# Nanobody variants against a RelE/StbE family addiction module toxin

The target is an addiction module toxin of the RelE/StbE family from Actinomycetes.

Target sequence: MKIIFDTQFQADLRRLLRENPSIKHELEDLIDSIYEFEEVPESYNPHQLSHPRGMYSGYWELHLQEGKFDVILIYNYRYNIPVIRFVRIGSHNNLFHNGHR

Starting nanobody (VHH), numbered sequentially along the chain: EVQLVESGGGLVQPGGSLRLSCAASGFSLSDVPSIGWVRRAPGKGEELVARIVPIFGDTSYADSVKGRFTISADISKNTAYLQMNSLRVEDTAVYYCAKGISARRLSVSAFDYWGQGTLVTVSS

Predicted complex (target, then binder):
């Protein structure tokens, strides 16, 4: 299993870490879990985005901070390709442009 | 295909300096959980000398080299480095660049691919 960190994800992450440093350790745990189990653990509540007009339709969303704060990570995953691409991280509002939820 | 090619080893006097390089191909350094330097001295086990987590820039060092060695990565050249200063006879070893599978673990077992190594000999 390989994880790719998109340029936009890396920029999102730098901004988020200034506001919420605890995300670093949680993301490290997520990375290590994906490498060990070759999937996103259910504890992150992963689900596929399917809104027809959404810019991330067909992508996946997972939740950090056990849902206590609005911190989500948007990722892409392709059948039969052992690659997970981290695309965005942040709040629903910031990532979906004023409520395309 | 993944490759890691070490260079920069050699013979150096105690107190001297060397810079090791690790050129990566087949993957981007920014896309792995960790890159590390592992050394193997004669008659001794493997020691994780230094590690960097590229996505965060975090570095970790063995107590034996803290303050003397510095790991870094240049993403634009896809190359990692180990700057070794104030070298001692006990630093004599084969140094391996390694690609890891963990952003957290600080053990040799967290590294699943090693280069061929470069020999560093510290002797007067």

All structures and binding effects here are computed predictions, not experimental measurements.

## Round 1: R104Y

With R104Y, the binder is predicted to grip the target far worse. In the starting parent sequence, R104 of CDR3 lies against target E28, D29 and D32, forming a salt bridge to D29 and a backbone hydrogen bond to D32. The variant has no reliable placement, perhaps because a rigid aromatic ring suits this acidic patch poorly.

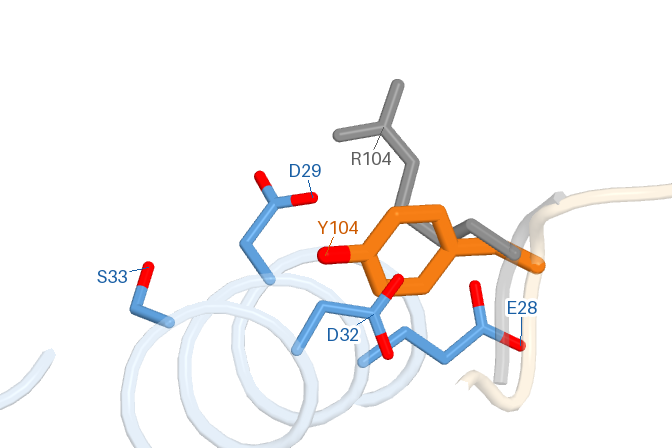
R104Y overlaid on the parent pose near target E28, D29, D32 and S33, with the old side chain gray, the new one orange and target residues blue. The close-ups each come from a single predicted structure, whose polar contacts are dashed; the text counts only contacts that most of the models share.

## Round 2: F56R+R104Y

When F56R+R104Y is modeled, the complex is strongly destabilized. Binder F56, in CDR2, normally nestles among target L13, L17, K24, L27 and E28, where arginine would bring charge beside leucines. No clear binding geometry emerges, but R104Y is already damaging alone, so the cost of F56R is unknown.

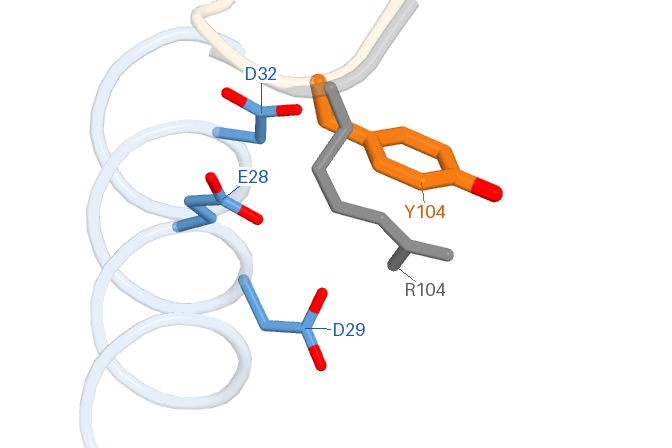
R104Y overlaid on the parent pose, with target E28, D29 and D32.

## Round 3: A103N+R104E

Relative to the parent sequence, A103N+R104E makes a much poorer predicted binder. Binder A103 touches target E28 and hydrogen-bonds through its backbone to D32, while the variant's contacts are uncertain. Glutamate at binder position 104 plausibly repels the acidic patch, though the larger asparagine could also contribute.

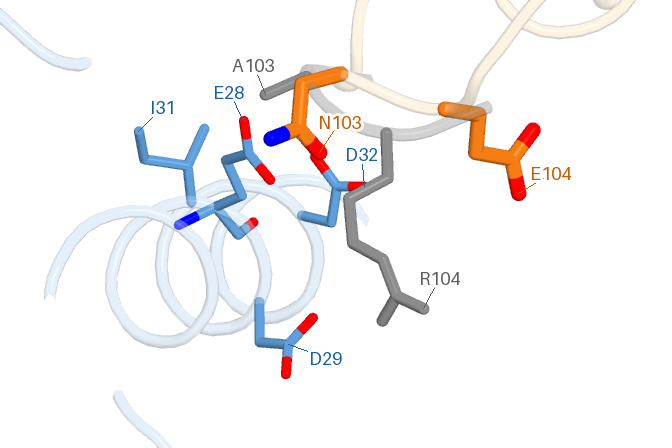
A103N+R104E overlaid on the parent pose, with target E28, D29, I31 and D32.

## Round 4: P33S+S102R

Once P33S+S102R is introduced, the predicted interaction weakens sharply. In the parent sequence, P33 of CDR1 rests on target I31 and Y35, and S102 of CDR3 hydrogen-bonds to target D32. The variant cannot be placed with confidence; losing proline's nonpolar ring or adding a long arginine could be responsible.

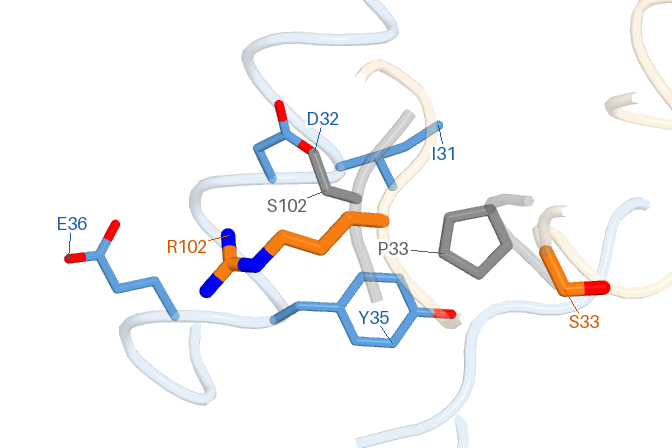
P33S+S102R with target I31, D32, Y35 and E36.

## Round 5: I55W

Of the parent sequence and the I55W variant, the better predicted binder is the parent. Binder I55, in CDR2, fits against target F5, Q10 and L13. Tryptophan is also hydrophobic but may be too bulky here, although its position is too uncertain to show a clash.

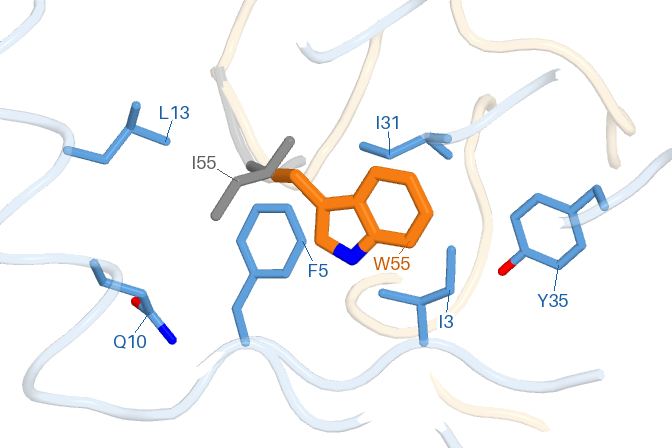
I55W with target I3, F5, Q10, L13, I31 and Y35.

## Round 6: P33L+F56Y

Engineered into the parent sequence, P33L+F56Y greatly loosens predicted binding. Leucine removes proline's backbone constraint beside target I31 and Y35, while tyrosine adds a hydroxyl to the ring that meets the target's leucines. Without a dependable model of the complex or either mutation alone, the cause remains open.

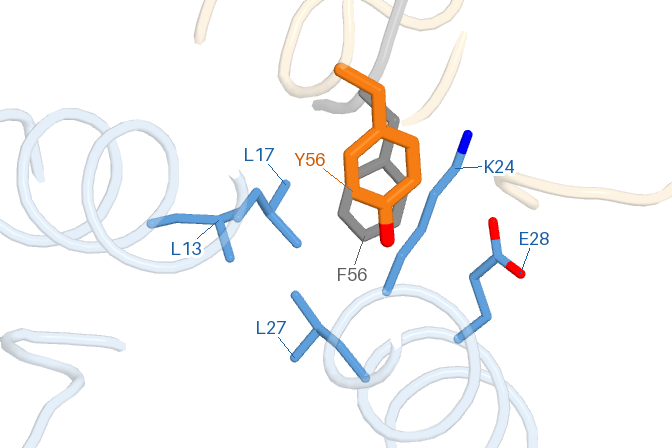
F56Y with target L13, L17, K24, L27 and E28.

## Round 7: S102K

With S102K, the binder is expected to grip the target worse. Serine hydrogen-bonds to target D32, and although lysine could in principle pair with that aspartate, no convincing arrangement appears. Its long, flexible chain may overshoot so close a partner.

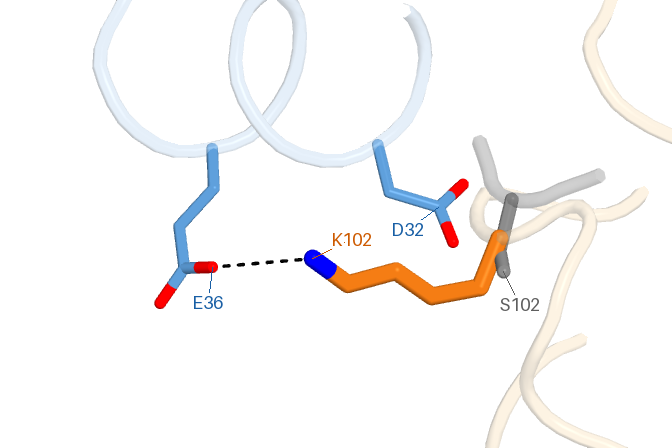
S102K with target D32 and E36.

## Round 8: R104Q

When R104Q is modeled, the complex is stabilized. Glutamine gives up the salt bridge to target D29 but hydrogen-bonds to target H25, D29 and D32 while still lying against E28. A shorter, neutral amide that both donates and accepts hydrogen bonds seems to fit this helix better than arginine. The variant becomes the parent sequence.

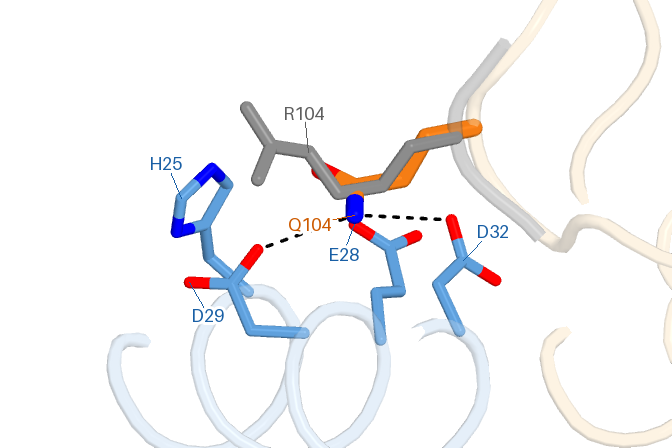
R104Q with target H25, E28, D29 and D32.

## Round 9: S30L+D58Q

Relative to the parent sequence, S30L+D58Q makes a much better predicted binder. In CDR1, S30 only grazes target F5 and Q10, whereas leucine settles against Q10. In CDR2, D58 forms a salt bridge with target K24 but sits near the like-charged E28. Glutamine hydrogen-bonds to and lies along K24, probably relieving that repulsion.

Elsewhere, binder I55 loses contact with target Q10, and binder Q104 loses its bond to target H25. Neither mutation can be credited alone, and both are carried forward.

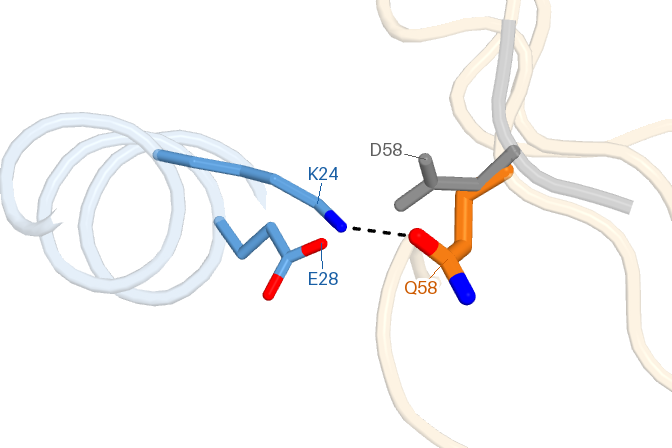
D58Q with target K24 and E28.

## Round 10: L30I+F56L

Once L30I+F56L is introduced, the computed interaction weakens greatly. The mutations reshape the side chain touching target Q10 and remove the aromatic ring spanning target L13, L17 and L27. Reduced hydrophobic coverage is a possible cause, but the variant yields no trustworthy contacts to check this against.

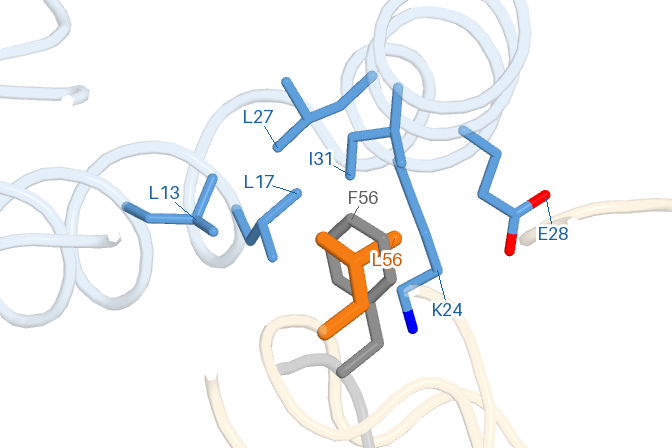
F56L with target L13, L17, K24, L27, E28 and I31.

## Round 11: D31K+S102V

Between the parent sequence and D31K+S102V, predictions favor the parent by a wide margin. Binder D31, in CDR1, contacts target I4 and hydrogen-bonds to the backbone of F5. Lysine's side chain cannot accept such a bond, and valine lacks the hydroxyl that serine offers target D32. Either loss could matter, as the variant's binding mode is unresolved.

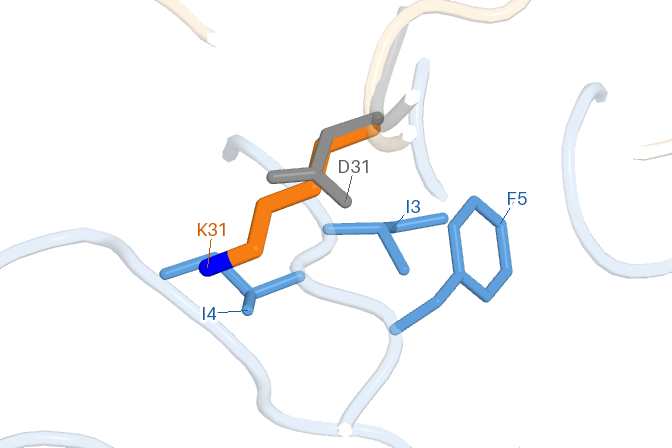
D31K overlaid on the parent pose, with target I3, I4 and F5.

## Round 12: L30I+A103T

Built into the parent sequence, L30I+A103T tightens predicted binding. Threonine keeps alanine's contacts, reaches target I31, and adds hydrogen bonds to target D32 and the backbone of E28. Binder I30 merely brushes target F5 and Q10, so the contacts point toward threonine's hydroxyl and methyl groups, though A103T is not tested alone. Both mutations join the parent sequence.

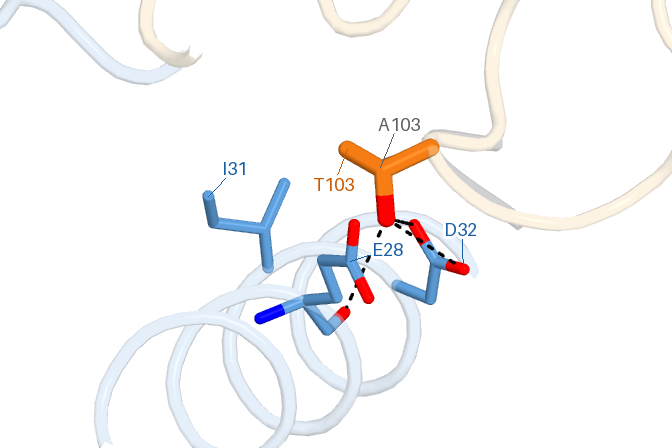
A103T with target E28, I31 and D32.

## Round 13: G26Q+S102H

With G26Q+S102H, the predicted grip is about the same. G26 in CDR1 scarcely reaches target K2, and glutamine finds no lasting contact. Histidine keeps the hydrogen bond to target D32 and also leans on it. Binder Q104 gains a bond to target H25 but loses its backbone bond to D32. The parent sequence stays.

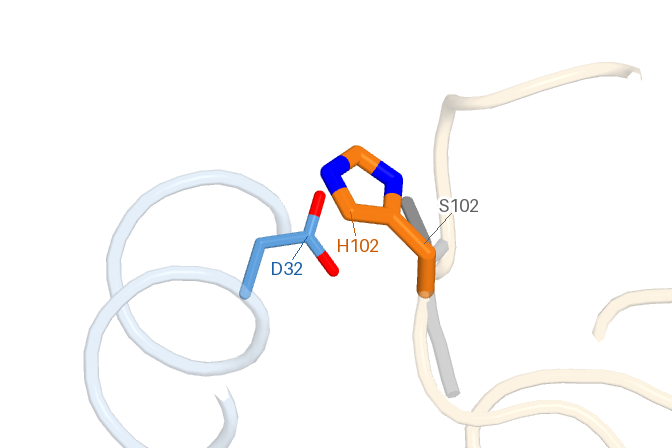
S102H with target D32.

## Round 14: I55L+T103Y

When I55L+T103Y is modeled, the complex is severely destabilized. In the parent sequence, I55 meets target F5 and L13, and T103 sits against target E28, I31 and D32. Tyrosine may be too large to reproduce threonine's bonds, but the variant's orientation is uncertain and I55L may share the cost.

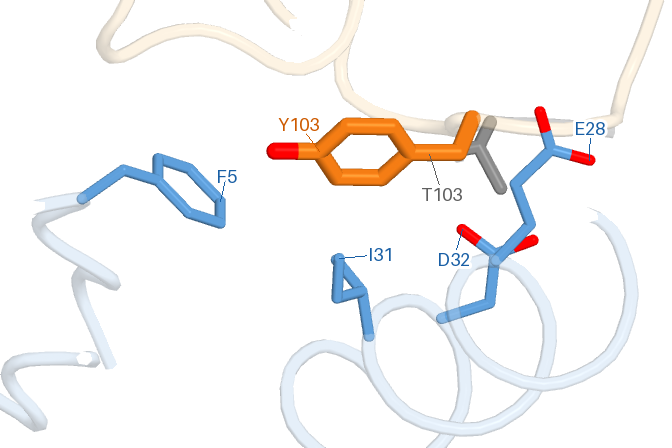
T103Y with target F5, E28, I31 and D32.

## Round 15: G26D+D31V

Relative to the parent sequence, G26D+D31V makes a far poorer predicted binder. Binder D26 has no stable partner on the target. Binder V31 loses aspartate's contacts with target I4 and F5, forming a backbone hydrogen bond to target Y35 instead, and binder Q104 loses its backbone bond to target D32. Releasing the target's strand is a plausible cause, though neither mutation is isolated.

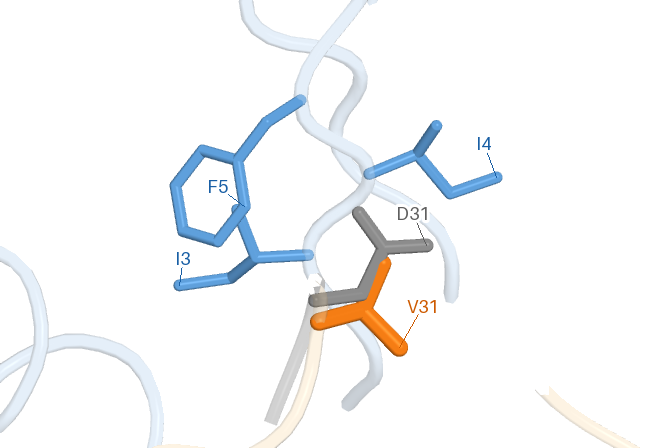
D31V with target I3, I4 and F5.

## Round 16: S102T

Once S102T is introduced, the predicted interaction persists essentially unaltered. Threonine hydrogen-bonds to target D32 as serine does, and its extra methyl group apparently adds little. The parent sequence keeps serine.

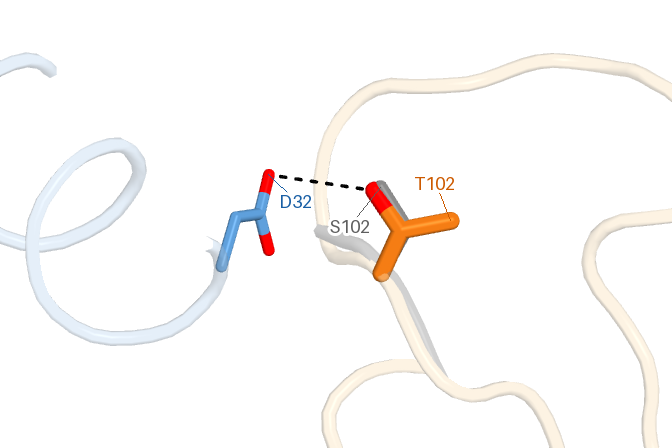
S102T with target D32.

## Round 17: F56V+Q104L

Of the parent sequence and F56V+Q104L, neither is clearly the better predicted binder. Valine retains target K24 and E28 but no longer reaches the leucines. Binder L104 trades side-chain hydrogen bonds for packing along target H25, E28 and D29, keeping the backbone bond to D32. Binder I55 gains target F9, while binder Q58 loses its bond to target K24.

New packing may offset the losses, but the contacts do not explain why this pair is tolerated when L30I+F56L is not. The parent sequence is retained.

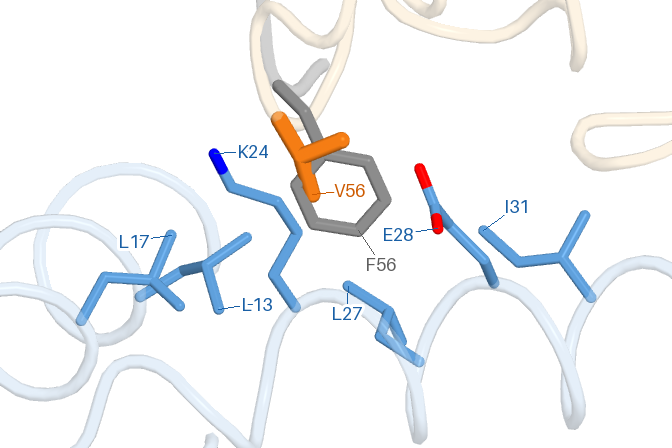
F56V with target L13, L17, K24, L27, E28 and I31.

## S30I+D58Q+A103T+R104Q

The best design overall comes from round 12 and is predicted to bind far better than the start, with a confidently modeled interface.

Final sequence: EVQLVESGGGLVQPGGSLRLSCAASGFSLIDVPSIGWVRRAPGKGEELVARIVPIFGQTSYADSVKGRFTISADISKNTAYLQMNSLRVEDTAVYYCAKGISTQRLSVSAFDYWGQGTLVTVSS

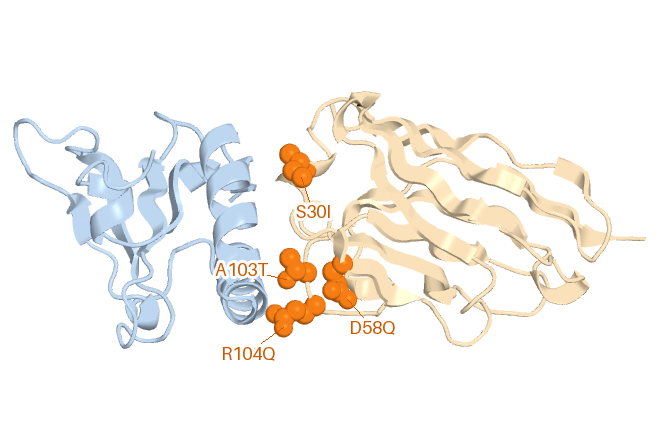
The whole final complex, with the target pale blue, the binder pale orange and side chains that differ from the start as orange spheres.

## What this target wants from a binder

Against the target's acidic helix face of E28, D29 and D32, the predictions favor neutral hydrogen-bonding residues in CDR3. These are serine or threonine at 102 (histidine is tolerated alongside G26Q), threonine at 103 and glutamine at 104. Leucine at 104 is comparable when paired with F56V.

In CDR2, they favor hydrophobic I55 and F56 against target F5 and the neighboring leucines, with neutral Q58 beside target K24 and E28. In CDR1, they favor keeping D31 bonded to the target's strand and P33 against target Y35, which binder I101 also contacts.

The predictions disfavor tryptophan at binder position 55, lysine at 102 and tyrosine at 104, each tested alone. Paired mutations also argue, less directly, against glutamate at 104, tyrosine at 103 and replacing binder D31 or P33. Overall, side-chain fit and hydrogen bonding appear to matter more than opposite charge.